# Residue replacements in a minibinder against anti-sigma F factor antagonist

The target is the anti-sigma F factor antagonist from Oscillospiraceae.

Target sequence: MHFNFVIKKNTLIVKIVGELDHHSAGELREQLDSKIITEGISNLVFDLSDLVFMDSSGIGVIIGRYKLIKSLGGEVYIVSTSKNVDKLLSLSGIPDIIKVTKTYEETE

Starting binder: MTIREYLRELKRYARRLARRGYDPLAEAVLRFVDRMAAALEDGEDLSPVAKEQRSRVLRAYIEELDDGDEDQIRVLALLMEIADALQ

Here is the predicted structure of the unmutated complex.
């Protein structure tokens, strides 16, 4: 797993590449929490367009960071252009609570 | 695993969560189990029942989630497996 952060204003964008699972979820959770706190982040964008696989640990990271950002009065979005990711999200029920879009412009 | 077997596992983990003080989450999971079991007994379409009750569980997660907690993560996994089995 590989991920990159971009900060624009008070929005943190994380692009995740590869597999988000039990082995990789802990590091991602830790770095997200650190960035959100130290950088004064209020909005979070998960870019999952290049995600290959995700399990319940990955779903947990997403929901947990949703909880954190909402407690700060912010918003969370998911960006995905992948049909495979759309199916994984659908199985989780995440689209019922987090807006999923195809472009960054829809997160503004 | 069968849907009934998944529901037994969910019930087991809900009881574990309740004993550890995650009462709203455990209650939501037990409702999922009870509603699905009733739908099975009555021969109802399981998919809309599962979707509705899963949304209630996820909202309880927002209030109580500890995504480092293995029991909570296993509940999420079981819900995803049920969703996959119903497709």
């Amino acid at each position: 797993m590989h991920f990159n952060f971009v900060i624009k204003k008070n929005t943190l964008i994380v692009k995740i590449v590869g597999e988000l699972d039990h082995h990789s979820a802990g590091e991602l959770r830790e770095q997200l929490d650190s960035k959100i706190i130290t950088e004064g982040i209020s909005n979070l964008v998960f870019d999952l367009s290049d995600l290959v696989f995700m399990d319940s640990s990955g779903i947990g990271v997403i929901i947990g960071r949703y909880k954190l950002i909402k407690s700060l009065g912010g918003e969370v979005y998911i960006v995905s252009t992948s049909k495979n990711v759309d199916k994984l999200l659908s199985l989780s029920g995440i689209p019922d609570i987090i807006k999923v879009t195809k472009t960054y412009e829809e997160t503004e | 695993m069968t849907i009934r077997e998944y529901l037994r596992e969910l019930k087991r983990y809900a009881r574990r969560l309740a004993r550890r003080g995650y009462d709203p989450l455990a209650e939501a999971v037990l409702r999922f189990v009870d509603r699905m079991a009733a739908a099975l007994e009555d021969g109802e379409d399981l998919s809309p029942v599962a979707k509705e009750q899963r949304s209630r569980v996820l909202r309880a997660y927002i209030e109580e989630l500890d995504d480092g907690d293995e029991d909570q993560i296993r509940v999420l996994a079981l819900l995803m497996e049920i969703a996959d089995a119903l497709q």

All structures and binding changes here are computed, not measured.

## D34E

Q: Binder Asp34, in helix 2, has no lasting contact with the target. What does D34E do?

A: It is predicted to be harmless. Glu34 also stays clear of the target, which probably explains why. The starting binder remains the working design.

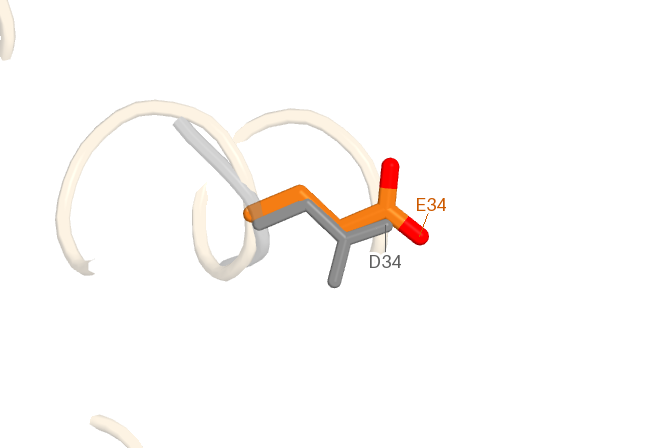
D34E, with the old side chain gray and the new one orange; target residues, blue in close-ups, are too distant to appear. Here and below, any dashes link polar atoms that lie close in one sampled model; a bond that most other predictions lack is treated as absent in the text.

## D67L and A83W

Q: Binder loop residue Asp67 forms salt bridges with target Arg29 and Arg65, while Ala83 in binder helix 4 touches target Leu91. How do D67L and A83W fare together?

A: They are predicted to diminish binding sharply, and no reliable complex emerges. Leucine cannot pair with the arginines, and tryptophan may crowd its site, but their effects cannot be separated.

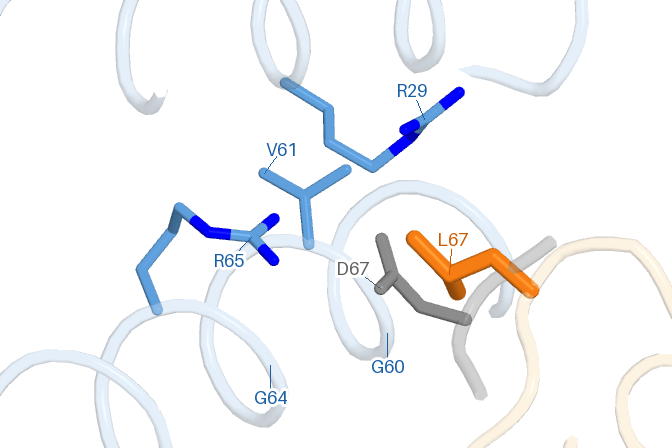
D67L with target Arg29, Gly60 and Arg65.

## I62F, E63L and E64V

Q: In binder helix 3, Ile62 rests against target Tyr66 and Ile97, while binder Glu63 and Glu64 graze target Lys67. What follows from I62F, E63L and E64V?

A: This candidate is predicted to bind far more weakly. Binder Phe62 keeps target Tyr66 but loses Ile97, and the other new residues still only graze Lys67. Hydrogen bonds to target Leu91 and Lys67 also disappear, suggesting that the helix sits less well.

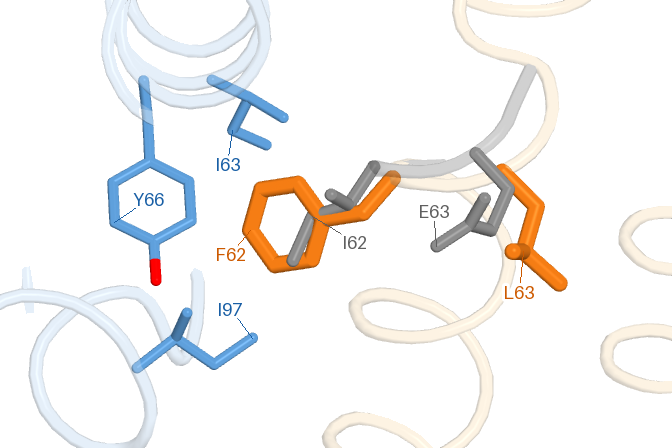
I62F and E63L with target Ile63, Tyr66 and Ile97.

## S55R

Q: Ser55 in binder helix 3 hydrogen-bonds to target Asp96. What happens with S55R?

A: Predicted binding hardly moves, and the replacement is not kept. Arg55 forms a salt bridge with the same aspartate, apparently an even trade.

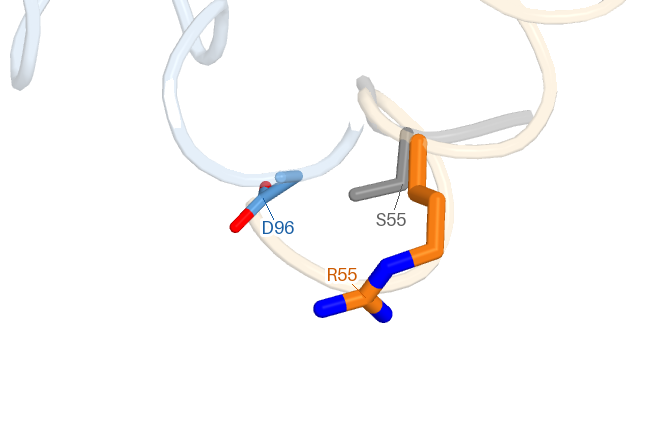
S55R with target Asp96.

## L76F and A77P

Q: In binder helix 4, Leu76 and Ala77 brush target Ser56, and the leucine also skims target Ile59, Gly60 and Ile63. What about L76F with A77P?

A: The pair is expected to hurt badly, leaving the binder's placement uncertain. Proline may disrupt the helix, and phenylalanine may be too bulky.

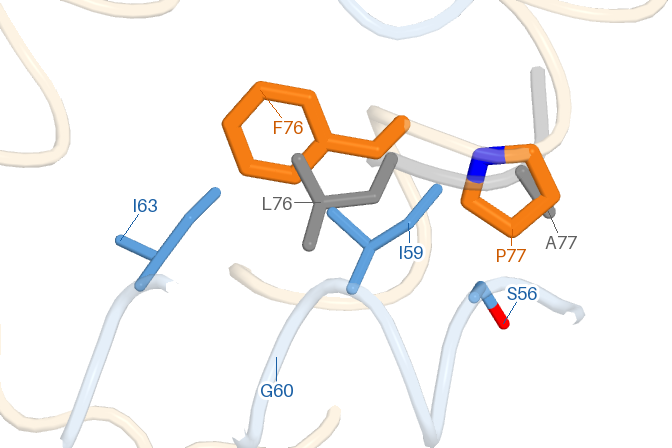
L76F and A77P with target Ser56, Ile59, Gly60 and Ile63.

## I73T

Q: Ile73 in binder helix 4 lies against target Ser56 and Ser57, with a backbone hydrogen bond to Ser56. How does I73T fare?

A: It is predicted to be very harmful, with no dependable bound arrangement. The smaller, more polar threonine probably cannot supply the packing that isoleucine provides.

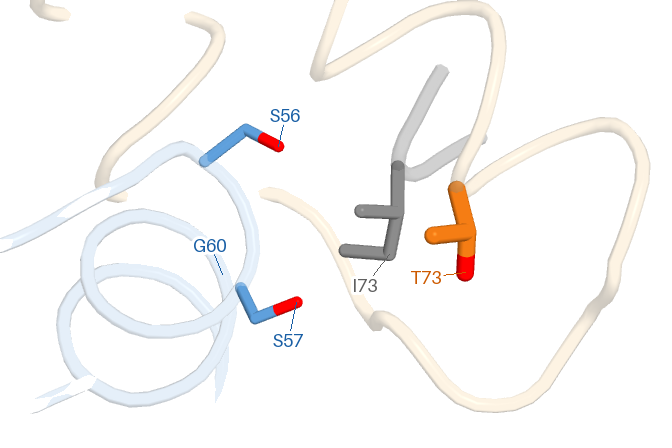
I73T, overlaid on the working design's pose, with target Ser56, Ser57 and Gly60.

## S55A and Q87N

Q: Binder Ser55 hydrogen-bonds to target Asp96, and the binder's terminal Gln87 lightly touches target Lys87 and Leu91. What do S55A and Q87N do?

A: Together they are predicted to diminish binding. Binder Ala55 loses the hydrogen bond, and Asn87 brushes only target Lys87. Leaving the aspartate without that polar partner may be the cause, though neither replacement is tested alone.

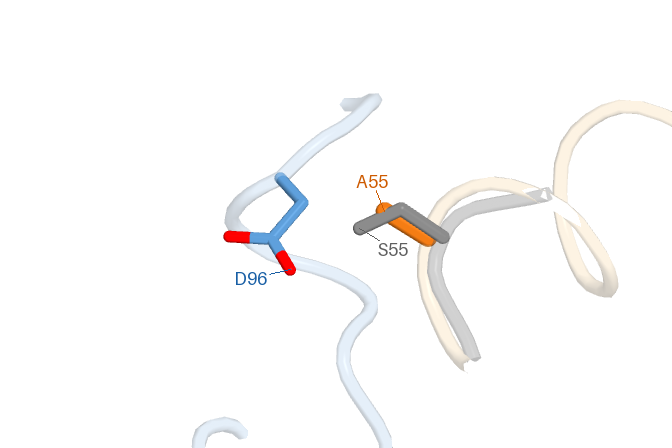
S55A with target Asp96.

## D67T

Q: Binder Asp67 pairs with target Arg29 and Arg65 and touches Gly60. What is the effect of D67T?

A: The candidate is predicted to bind more weakly. Binder Thr67 leans on target Arg29, but the salt bridges are gone. A negative charge seems to matter here, consistent with the candidate containing D67L.

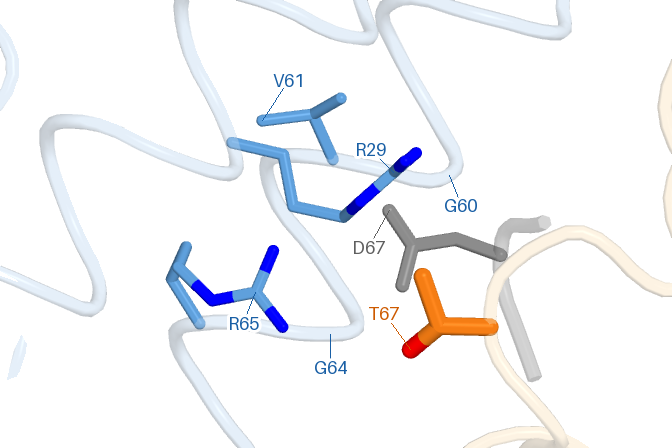
D67T with target Arg29, Gly60 and Arg65.

## E64I

Q: Binder Glu64 makes glancing contact with target Lys67. How does E64I compare?

A: It is predicted to be neutral and is not carried forward. Binder Ile64 is equally peripheral, so the charge here probably contributes little.

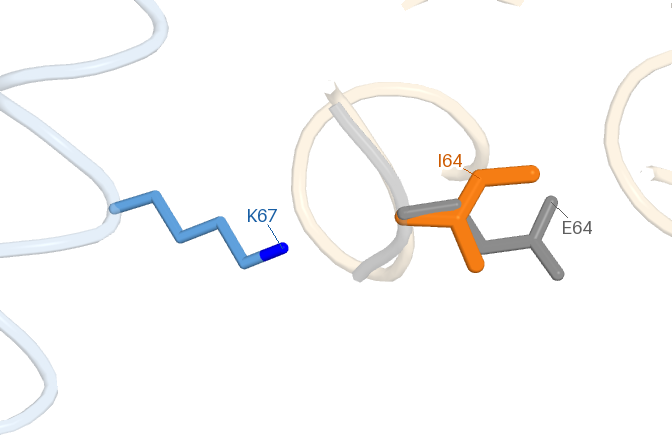
E64I with target Lys67.

## M80H

Q: Met80 in binder helix 4 nestles against target Ser56 and Ile59. What comes of M80H?

A: Much weaker binding is predicted, and the binder cannot be placed reliably. A rigid, polar ring likely suits this largely hydrophobic spot less well than flexible methionine.

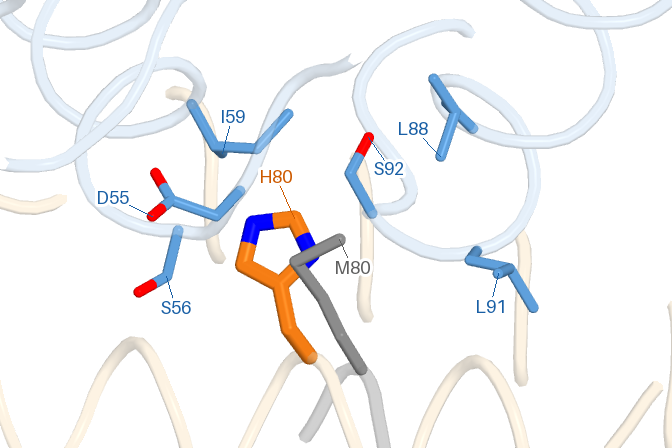
M80H, overlaid on the working design's pose, with target Ser56, Ile59, Leu88 and Leu91.

## R54T

Q: Arg54 in binder helix 3 hydrogen-bonds to the backbone of target Leu91 and touches Ser92 and Gly93. What does R54T do?

A: It is predicted to boost binding and enters the working design. Thr54 itself makes no lasting contact. Elsewhere, binder Arg59 meets target Asp96, binder Ile62 gains a backbone hydrogen bond to target Lys67, and binder Leu76 meets target Ser56. Other contacts fade, including binder Ser55's hydrogen bond. The shorter side chain may let the binder resettle, but the contacts give no clear explanation.

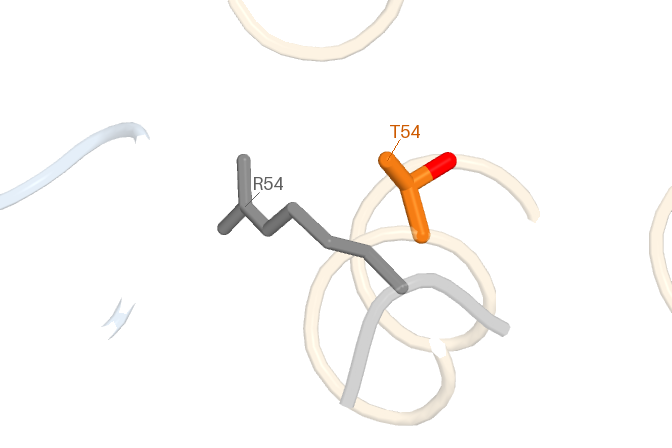
R54T, with the old binder overlaid on the new pose and no target residue near enough to draw.

## L58V and G68R

Q: Leu58 in binder helix 3 now skims target Leu91 and Ser92, and binder loop residue Gly68 has no consistent partner. What happens with L58V and G68R?

A: The pair is expected to help, and both are kept. Binder Val58 settles against target Ser92. Binder Arg68 forms a salt bridge with target Asp33 and touches Arg29, despite the positive charges of target Arg29 and Arg65 nearby. Either replacement could account for the gain.

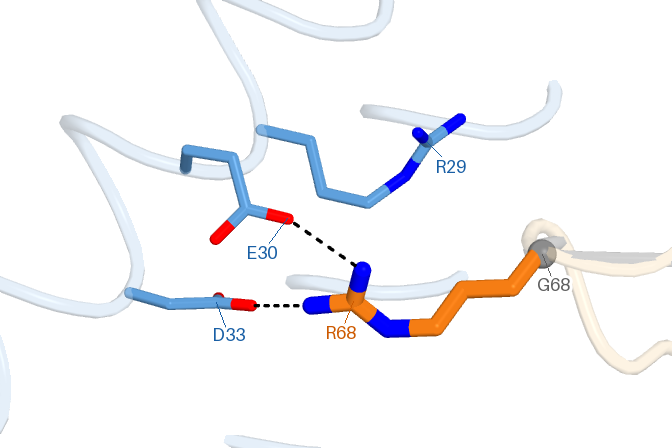
G68R with target Arg29, Glu30 and Asp33.

## L65I, L76I and A77G

Q: Binder loop residue Leu65 touches target Ile63 and has a backbone hydrogen bond to Lys67. Binder Leu76 now rests on target Ser56 and Ile59, while binder Ala77 grazes that serine. How do L65I, L76I and A77G fare?

A: This candidate is predicted to bind more tightly and becomes the working design. Binder Ile65 adds packing against target Gly60 and Lys67, while binder Ile76 and Gly77 keep their predecessors' contacts. Target Asp96 regains binder Ser55 as a partner and loses binder Arg59. A snugger loop may contribute, though no replacement is isolated.

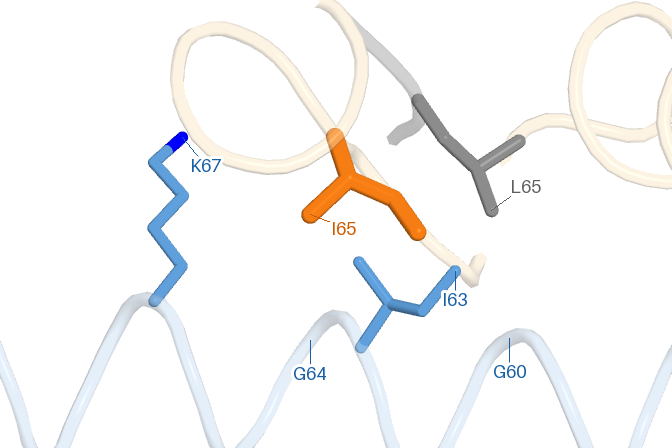
L65I with target Gly60, Ile63, Gly64 and Lys67.

## T54R and I62A

Q: Binder Thr54 now just reaches target Ser92 and Gly93, and binder Ile62 sits against target Tyr66 and Ile97. What about T54R with I62A?

A: The combination is predicted to be very harmful and yields no trustworthy complex. Alanine probably leaves a hydrophobic gap, and restoring arginine may add to the cost.

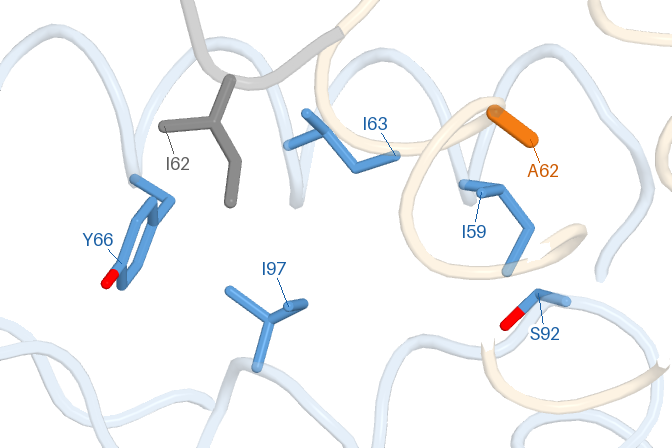
I62A, overlaid on the working design's pose, with target Ile63, Tyr66 and Ile97.

## T54R, V58L and I65M

Q: Binder Thr54 skims target Ser92 and Gly93, binder Val58 contacts target Gly93 and Ile97, and binder Ile65 covers target Gly60, Ile63 and Lys67. What follows from T54R, V58L and I65M?

A: They are expected to hurt greatly, with no convincing bound arrangement. Restoring the larger starting residues may undo the fit of helix 3, but methionine could share the blame.

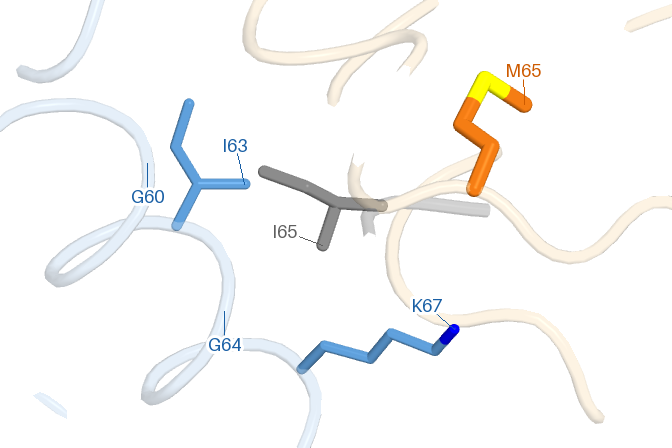
I65M with target Gly60, Ile63, Gly64 and Lys67.

## Y61L and I65W

Q: Tyr61 in binder helix 3 brushes target Ile63, and binder Ile65 lies across target Gly60, Ile63 and Lys67. What do Y61L and I65W do?

A: Predicted binding stays about level, so neither is kept. Binder Leu61 engages target Ile63, and binder Trp65 covers target Gly60, Ile63 and Gly64. Binder Lys51 replaces Ser55 in bonding to target Asp96, while binder Asp67 loses its salt bridge to target Arg29. Gains and losses plausibly cancel.

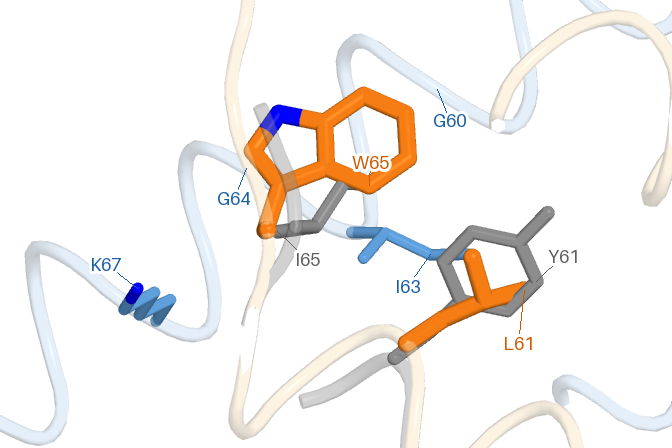
I65W and Y61L with target Gly60, Ile63, Gly64 and Lys67.

## What this target wants from a binder

The best design carries R54T, L58V, L65I, G68R, L76I and A77G, and is predicted to bind far more tightly than the starting binder.

Final binder: MTIREYLRELKRYARRLARRGYDPLAEAVLRFVDRMAAALEDGEDLSPVAKEQTSRVVRAYIEEIDDRDEDQIRVIGLLMEIADALQ

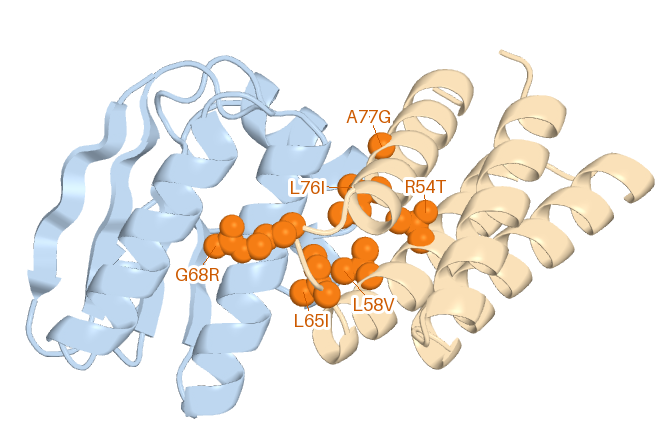
The whole final complex, with the target pale blue, the binder pale orange and side chains that differ from the start as orange spheres.

The predictions favor nonpolar side chains along binder helices 3 and 4 and the loop between them. Binder Val58 and Ile62 cover the target's Tyr66, Gly93 and Ile97 region, and binder Ile65 lies over target Gly60 and Ile63. Binder Ile73, Ile76 and Met80 gather around target Ser56 and Ile59.

Around that core, they favor a negative charge at binder position 67, facing target Arg29 and Arg65, and probably a polar partner for target Asp96 at binder position 55, where serine and arginine do about equally well. Threonine is preferred to arginine at binder position 54, while positions 34 and 64 tolerate the single replacements tried.

The predictions argue against polar replacements at binder positions 73 and 80, and against removing the charge at 67. With less certainty, because these changes come in combinations, they also discourage shrinking or enlarging binder Ile62 and putting proline or bulky aromatic rings on the contact face of helix 4.